# Mutations in an antibody Fv against an Inhibitor I9 domain

The antibody Fv covered a surface of β-strands and adjoining loops, bordered by a helix, on its target, an Inhibitor I9 domain-containing protein from Burkholderiales. All structures and binding effects described here were computed, not measured.

Target sequence: MTTLTLTFNGLPGEARRALGGLLRRYRSAYFVERSSNEFAVTADEATAAELARQPHWSTRPAPAPAR

Starting Fv: VH: EVQLVESGAEVKKPGSSVKVSCKASGGSFSNSLFSWVRQAPGQGLEWMGGIIPILGAANYAQKFQGRVTITADRSTSTVYMELSGLRSEDTAVYYCARAENLDGLKTSILWGRGTLVTVSS VL: QSVLTQPPSASGTPGQRVTISCSGSSSNIGNKYVYWYQQLPGTAPKLLIYRNNERPSGVPDRFSGSKSGTSASLAISGLRSEDEADYYCATHGDTPYEMVFGGGTKLTVL

Co-folded model of the target and the binder:
Amino acid sequence: MTTLTLTFNGLPGEARRALGGLLRRYRSAYFVERSSNEFAVTADEATAAELARQPHWSTRPAPAPAR
Amino acid sequence: EVQLVESGAEVKKPGSSVKVSCKASGGSFSNSLFSWVRQAPGQGLEWMGGIIPILGAANYAQKFQGRVTITADRSTSTVYMELSGLRSEDTAVYYCARAENLDGLKTSILWGRGTLVTVSS
Amino acid sequence: QSVLTQPPSASGTPGQRVTISCSGSSSNIGNKYVYWYQQLPGTAPKLLIYRNNERPSGVPDRFSGSKSGTSASLAISGLRSEDEADYYCATHGDTPYEMVFGGGTKLTVL
């Protein structure tokens, strides 16, 4: 189980349209729209690895919960 | 039609545990984020944690780490929050809230009526 | 202690426009969506505004949201006595699933 931050590298107003393909392909992933160009996605490890390689998106790990 | 029905009010002694349930109907139970938010009398809203049932892993606010456990039962479409080591300051209304995934471009947040938990000796 | 700061109270008379402020930082309001919740006495919170300025179905257009820099505002025009409630701003936190709430504003309609 992994949460990534996805940032769209193009115009912010176009991020949701660009996300449409990811939503259709990764139907078990859970997406949260944090801003016009930034999303959090939670997914299994295999899906997270594929998302980390997506063109037009920058990805980074979400911060771990403080312990 | 999505609805959230929480379990009834509880009175608990300090040091005990409480387990509040949140039964969901309608929509996709498994691919939703269920959150627990509490509100002490006369105070504001405080996020405790959440779970996505299909993905199984819960995440918790730092304040509640070690005392809270959030689980989901997909066969009954029910999410649970268990809080242990109760203290008087845990007296609050406990809300569950549901946010569906962005699939289909829908964004919605629905809240249960809340469950009053009173911690009294 | 809330990272989002709201005035603890606000008031107005019927028909007035009132605003409720929400101050945060560049790490929250500055780069994440703001939400507003209405909580009528004795009831659960109800989503009033999402994505800074959008209204869910059923929320009247006299409620509006705005954001500038690290601050957000909820405006209520044509104030009515039934608008008397607590109002909370909220945003996303940095950790998974995290919700961050303001301290709340009690709106009194005089």

Numbering runs sequentially along each chain, and residues without a chain label belong to the target. Each round was compared with the parent, the best design up to that point.

## Round 1: light-chain p.Tyr33Phe

Compared with the parent, the light-chain p.Tyr33Phe variant was predicted to bind more tightly and was carried forward. This CDR-L1 residue gave up hydrogen bonds to Glu33 and the Ser36 backbone, kept its backbone bond to Arg34, and extended its packing along Glu33–Ser35 to Ser36. The hydroxyl's bonds may not have repaid the cost of shedding water.

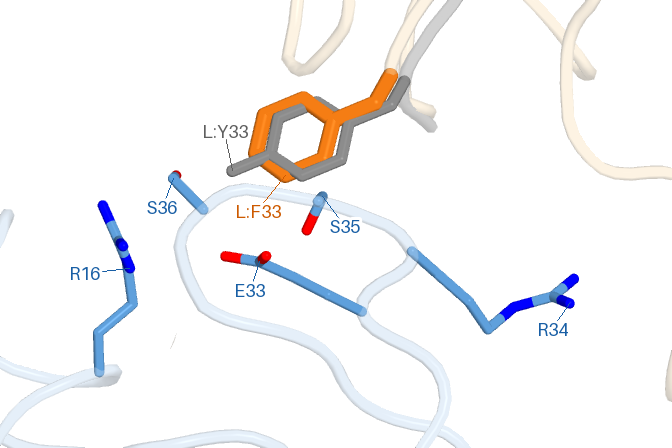
Light-chain p.Tyr33Phe beside target Glu33–Ser36, with the old side chain gray, the new one orange and target residues blue. Dashes in these pictures mark polar contacts in a single prediction; the text goes by what most predictions agree on, which may be fewer bonds.

## Round 2: light-chain p.Tyr97Arg

Predicted affinity following light-chain p.Tyr97Arg turned out lower. The CDR-L3 tyrosine had hydrogen-bonded to Thr42, whereas arginine only grazed Met1 and Thr42. A flexible, charged side chain apparently suited this uncharged patch poorly.

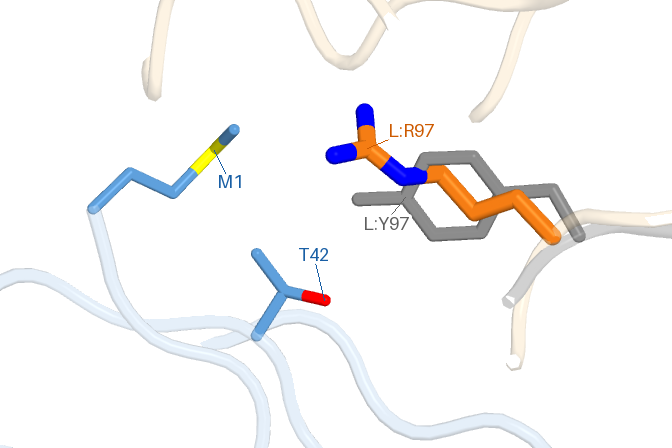
Light-chain p.Tyr97Arg near target Met1 and Thr42.

## Round 3: heavy-chain p.Asn31Ser

Introduced into the parent, heavy-chain p.Asn31Ser produced a large predicted loss in binding. The CDR-H1 asparagine had hydrogen-bonded to the Arg27 backbone, which the shorter serine might not reach. The variant could not be placed reliably on the target, so the cause remained uncertain.

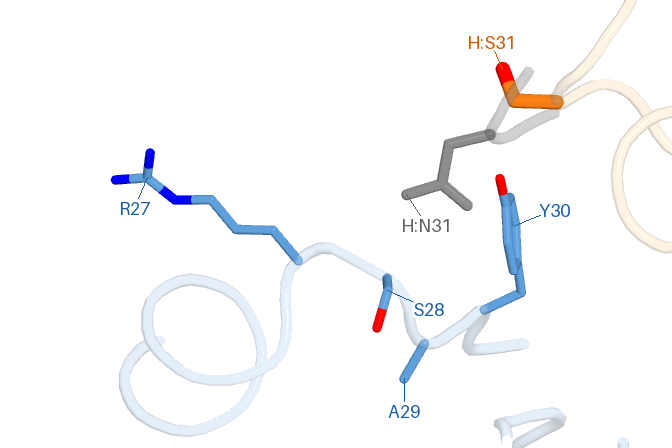
Heavy-chain p.Asn31Ser near target Arg27–Tyr30.

## Round 4: heavy-chain p.Asn101Ser

With heavy-chain p.Asn101Ser, interaction with the target was predicted to be disfavoured. The CDR-H3 asparagine had bonded to the backbones of Ala29 and Phe31 and packed against Tyr30; serine held no lasting contact. The Fv shifted, and Tyr30 exchanged heavy-chain Leu33 and Ile52 for other partners, suggesting that the amide had helped position the binder.

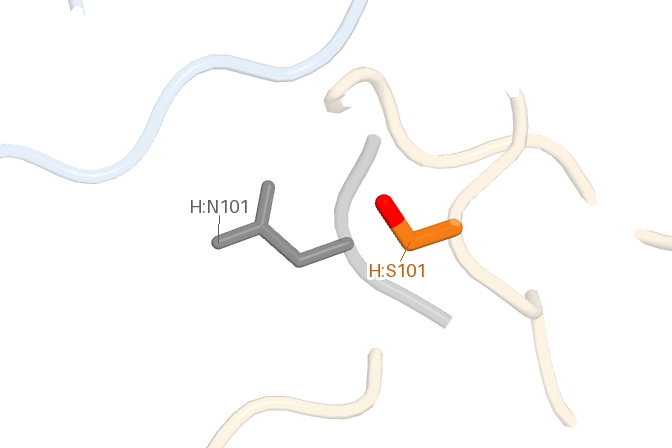
Heavy-chain p.Asn101Ser, with the old binder laid onto the new pose and no target residue close enough to be drawn.

## Round 5: heavy-chain p.Ala99Gln/p.Leu105Asp

The heavy-chain p.Ala99Gln/p.Leu105Asp variant was predicted to bind more tightly and became the parent. Within CDR-H3, glutamine kept alanine's backbone bond to Tyr30. Leucine had touched the helix at Arg16 and Leu23, with a backbone bond to Arg16, while aspartate only brushed Arg16. Charge complementarity may have helped, as may new CDR-L3 contacts with Arg34 and Ala40, but neither mutation was tested alone.

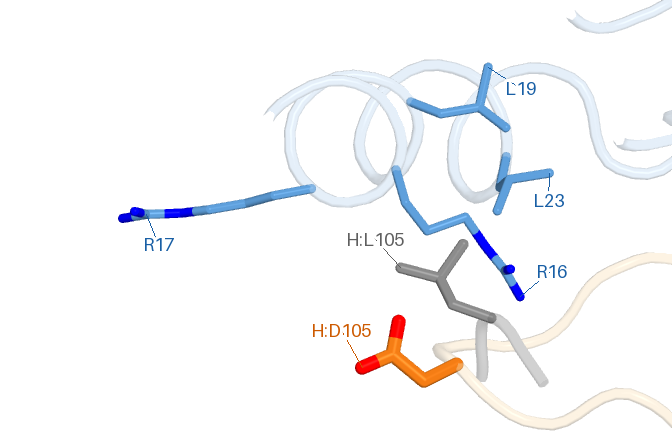
Heavy-chain p.Leu105Asp near target Arg16, Leu19 and Leu23.

## Round 6: light-chain p.Phe33Tyr

Modelled affinity following light-chain p.Phe33Tyr was far lower. The reversion restored the hydrogen bonds to Glu33 and Ser36 but lost packing against Ser36. Light-chain Lys32 and Arg51 also stopped packing against Arg34 and Glu33, respectively. As in round 1, close nonpolar contact seemed to be worth more here than extra hydrogen bonds.

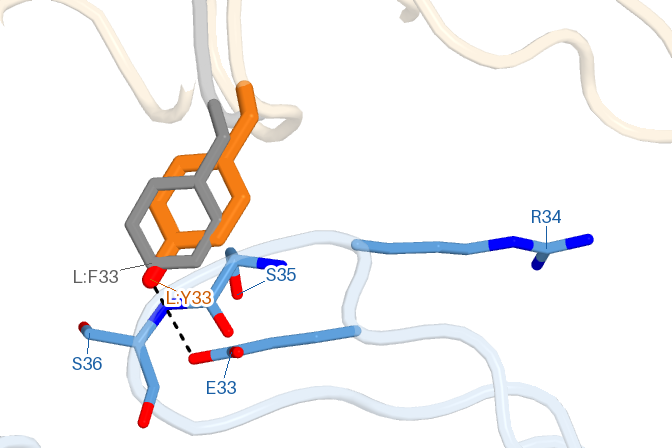
Light-chain p.Phe33Tyr beside target Glu33–Ser36.

## Round 7: heavy-chain p.Ile54Arg/p.Leu55Met

Heavy-chain p.Ile54Arg/p.Leu55Met produced a predicted gain in binding, and both CDR-H2 mutations were kept. Arginine packed against Ser28, which isoleucine had scarcely reached, and methionine added Ala29 to leucine's contacts with Met1 and Thr42. The longer side chains plausibly covered this loop better, although their contributions were not separated.

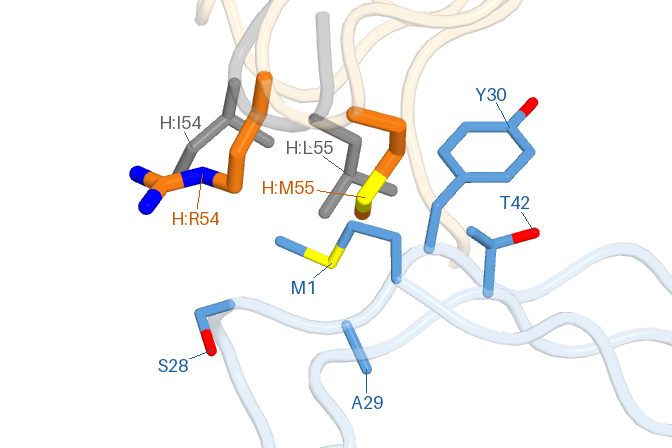
Heavy-chain p.Ile54Arg/p.Leu55Met near target Met1, Ser28, Ala29 and Thr42.

## Round 8: heavy-chain p.Leu33Tyr

Under heavy-chain p.Leu33Tyr, the predicted interaction was essentially unaffected, and the parent was retained. Both side chains at this CDR-H1 position packed against Tyr30. Added packing elsewhere, including heavy-chain Ile52 against Thr42, may have offset the loss of the bonds from heavy-chain Asn31 to Arg27 and Ala29.

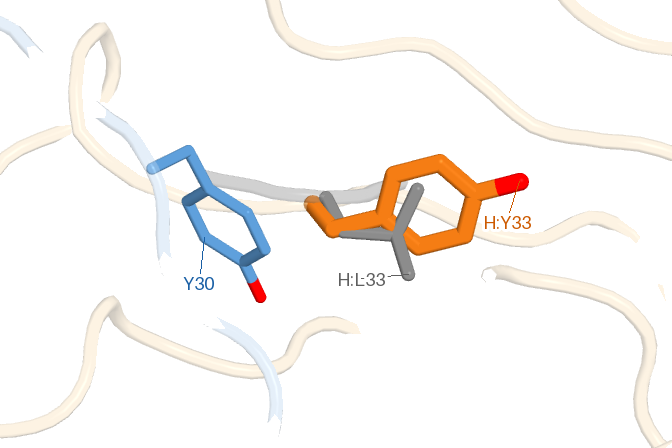
Heavy-chain p.Leu33Tyr beside target Tyr30.

## Round 9: heavy-chain p.Asn31Gly/light-chain p.Phe33Tyr

Against the parent, the heavy-chain p.Asn31Gly/light-chain p.Phe33Tyr variant was predicted to bind far more weakly. Glycine, lacking a side chain, lost the bonds to the Arg27 and Ala29 backbones and made only marginal contact with Tyr30. Tyrosine again traded Ser36 packing for hydrogen bonds. Since that reversion had been costly alone, the share due to glycine was unclear.

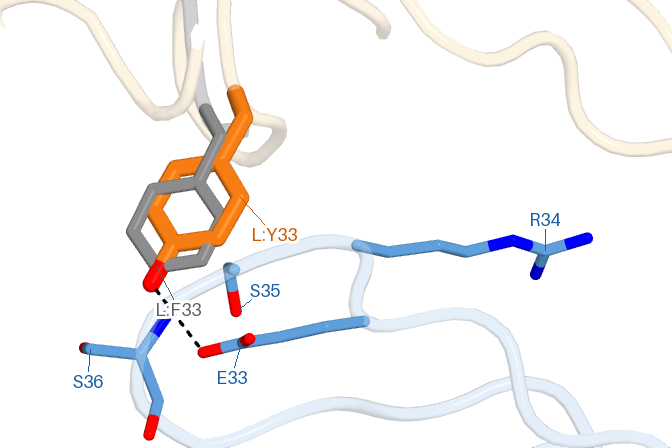
Light-chain p.Phe33Tyr beside target Glu33–Ser36.

## Round 10: light-chain p.Phe33Leu/p.Arg51Lys

Computed affinity following light-chain p.Phe33Leu/p.Arg51Lys turned out lower. Leucine kept the backbone bond to Arg34 but no longer reached Ser36. In CDR-L2, lysine preserved the salt bridge to Glu33 and avoided arginine's close approach to the like-charged Arg16, yet lost its packing against Glu33. Reduced packing at either position could explain the decline.

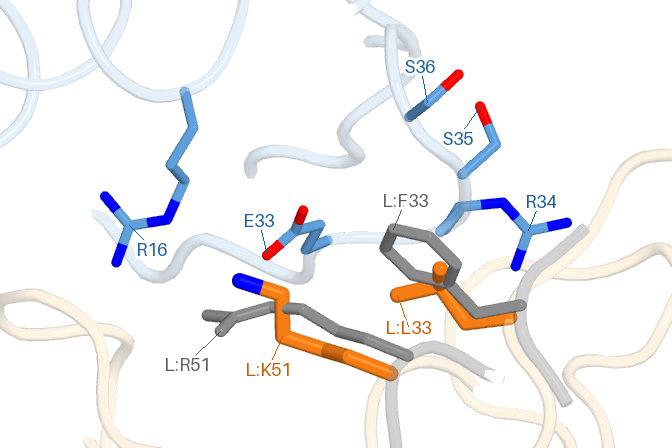
Light-chain p.Phe33Leu/p.Arg51Lys near target Arg16 and Glu33–Ser36.

## Round 11: heavy-chain p.Asn101Thr/light-chain p.Asn31Arg

Together, heavy-chain p.Asn101Thr/light-chain p.Asn31Arg produced a large predicted loss in binding. Threonine packed against and hydrogen-bonded to Tyr30 but lost the bonds to the Ala29 and Phe31 backbones, and heavy-chain Asn31 also lost its bonds. The CDR-L1 arginine, like the asparagine before it, only skimmed Ser35. The contacts pointed toward the heavy-chain mutation without isolating it.

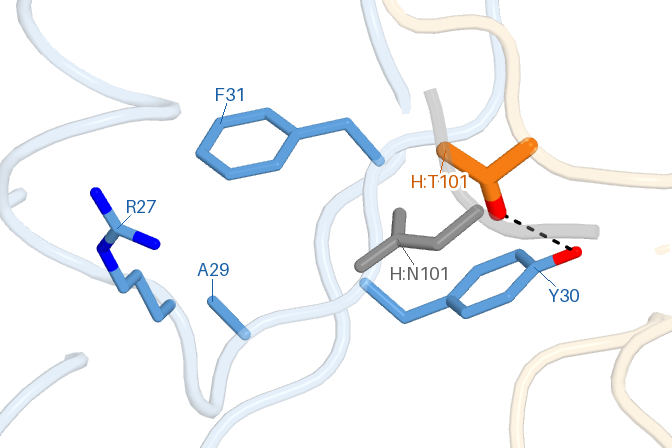
Heavy-chain p.Asn101Thr near target Ala29, Tyr30 and Phe31.

## Round 12: heavy-chain p.Met55Phe

With heavy-chain p.Met55Phe, interaction was predicted to be favoured, and the variant became the parent. Phenylalanine kept the contacts with Met1 and Thr42 and exchanged Ala29 for Ala43. Nearby, heavy-chain Ile52 gained packing against Thr42, and heavy-chain Arg54 bonded to the Ser28 backbone. The rigid ring probably fitted this largely nonpolar patch better than flexible methionine.

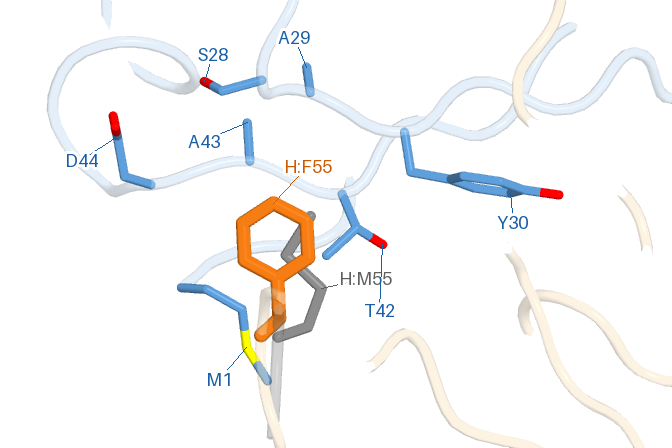
Heavy-chain p.Met55Phe near target Met1, Ala29, Thr42 and Ala43.

## Round 13: heavy-chain p.Asn101Arg/light-chain p.Asn31Ser

The heavy-chain p.Asn101Arg/light-chain p.Asn31Ser variant and the parent were predicted to bind about equally, so neither mutation was kept. Arginine lost the Phe31 bond but reached the backbones of Leu23, Tyr26, Arg27 and Ala29. Meanwhile, heavy-chain Arg54 lost its Ser28 bond and heavy-chain Leu102 its contact with Phe39. Light-chain position 31 stayed at the fringe of Ser35.

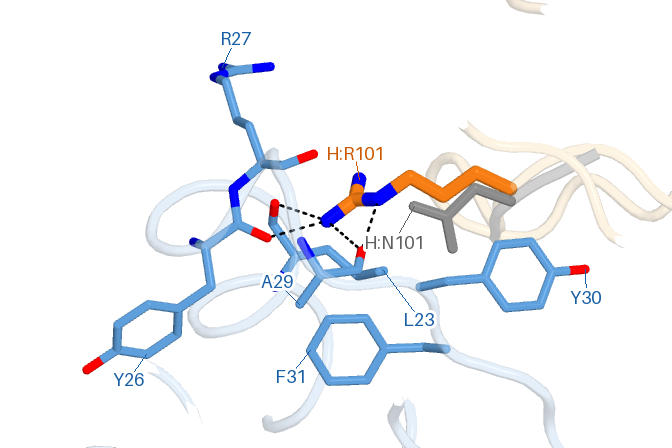
Heavy-chain p.Asn101Arg near target Leu23, Tyr26, Arg27 and Ala29.

## Round 14: heavy-chain p.Leu33Val/light-chain p.Asn31Ser

Predicted affinity following heavy-chain p.Leu33Val/light-chain p.Asn31Ser was lower. Valine still packed against Tyr30, but heavy-chain Asn31 lost its Arg27 bond, and the serine lay only loosely against Arg34 and Ser35. The smaller valine may have supported Tyr30 less well, although the contacts did not settle the cause.

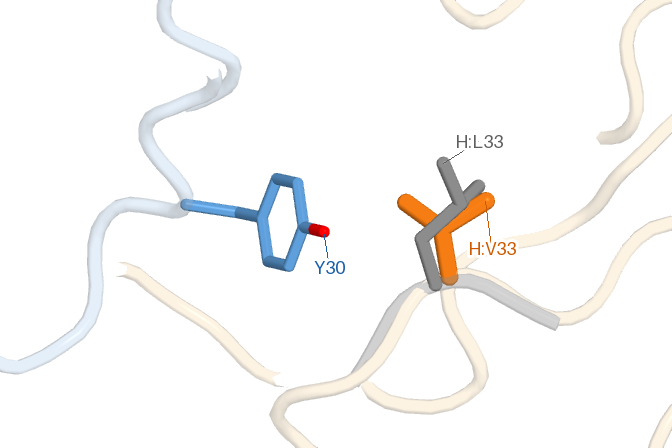
Heavy-chain p.Leu33Val beside target Tyr30.

## Round 15: heavy-chain p.Asn101Arg

Introduced alone, heavy-chain p.Asn101Arg produced no net change in predicted binding and was not kept. Arginine reproduced its backbone bonds from round 13 and packed against Leu23, Arg27 and Tyr30. The cost of ordering and desolvating a long, charged side chain may have cancelled the wider contact. The matching outcomes also suggested that light-chain p.Asn31Ser had mattered little.

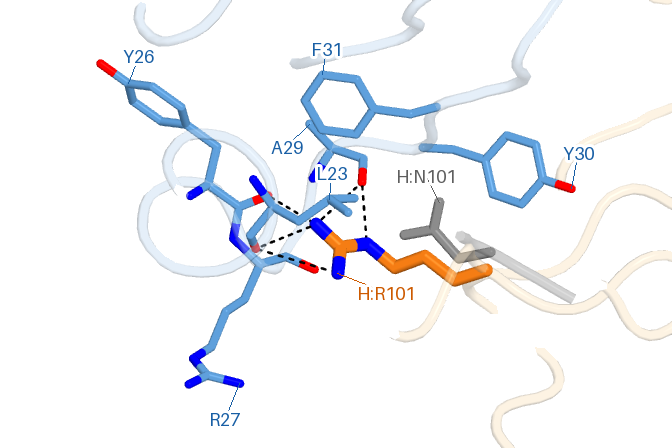
Heavy-chain p.Asn101Arg near target Leu23, Tyr26, Arg27 and Ala29.

## Round 16: heavy-chain p.Thr107Pro

Under heavy-chain p.Thr107Pro, the modelled interaction was essentially unaffected, and the parent stood. The CDR-H3 threonine had hydrogen-bonded to Glu33, while proline made no persistent contact. That bond appeared dispensable, perhaps because light-chain Arg51 already paired with Glu33.

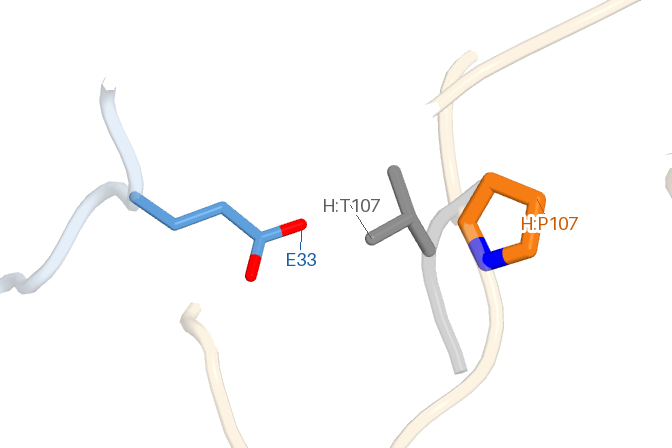
Heavy-chain p.Thr107Pro near target Glu33.

## Round 17: heavy-chain p.Asn31Ser/p.Glu100Ala

The heavy-chain p.Asn31Ser/p.Glu100Ala variant was predicted to bind much like the parent and was not adopted. Serine lost the Arg27 bond, heavy-chain Arg54 lost its Ser28 bond, and position 100 in CDR-H3 only brushed Tyr30 with either side chain. The contacts did not explain the contrast with round 3; the alanine or the intervening mutations may have compensated.

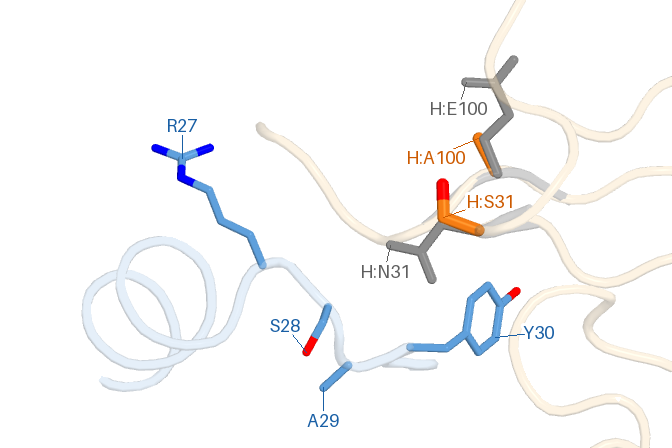
Heavy-chain p.Asn31Ser/p.Glu100Ala near target Arg27–Tyr30.

## The final design

The best design, from round 12, was predicted to bind far better than the starting Fv and had a confidently modelled interface. It carried heavy-chain p.Ile54Arg/p.Leu55Phe/p.Ala99Gln/p.Leu105Asp and light-chain p.Tyr33Phe.

Final Fv: VH: EVQLVESGAEVKKPGSSVKVSCKASGGSFSNSLFSWVRQAPGQGLEWMGGIIPRFGAANYAQKFQGRVTITADRSTSTVYMELSGLRSEDTAVYYCARQENLDGDKTSILWGRGTLVTVSS VL: QSVLTQPPSASGTPGQRVTISCSGSSSNIGNKFVYWYQQLPGTAPKLLIYRNNERPSGVPDRFSGSKSGTSASLAISGLRSEDEADYYCATHGDTPYEMVFGGGTKLTVL

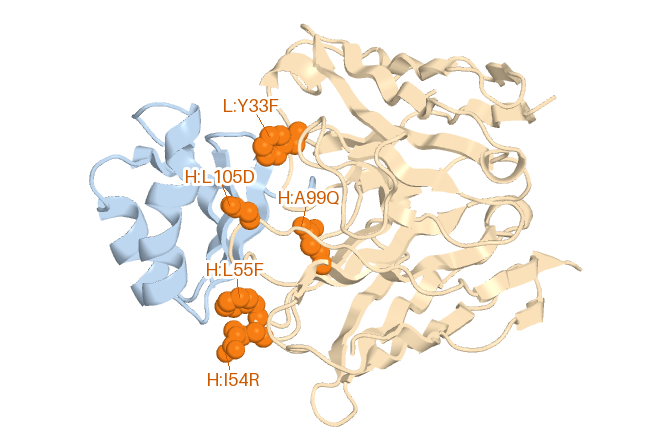
The final complex, with the target pale blue, the binder pale orange and side chains that differ from the start as orange spheres.

## What the target favoured

The predictions favoured aromatic side chains at three positions: light-chain Phe33 along Glu33–Ser36, heavy-chain Phe55 over Met1, Thr42 and Ala43, and light-chain Tyr97 hydrogen-bonded to Thr42. Around Tyr30, they favoured leucine or tyrosine at heavy-chain 33 and, at heavy-chain 101, asparagine or arginine able to bond to the target backbone. Heavy-chain Asn31 was the safer choice beside Arg27, though its importance depended on context.

In the final model, heavy-chain Leu102 packed against the hydrophobic Leu23, Phe31, Val32 and Phe39, but was never varied. Heavy-chain Asp105 formed a salt bridge with Arg16, light-chain Arg51 formed one with Glu33, and heavy-chain Arg54 engaged Ser28, although none was tested singly.

The predictions argued against tyrosine at light-chain 33, arginine at light-chain 97 and short side chains at heavy-chain 101. With less certainty, they also disfavoured smaller residues at position 33 of either chain. Additional hydrogen bonds did not by themselves improve predicted binding.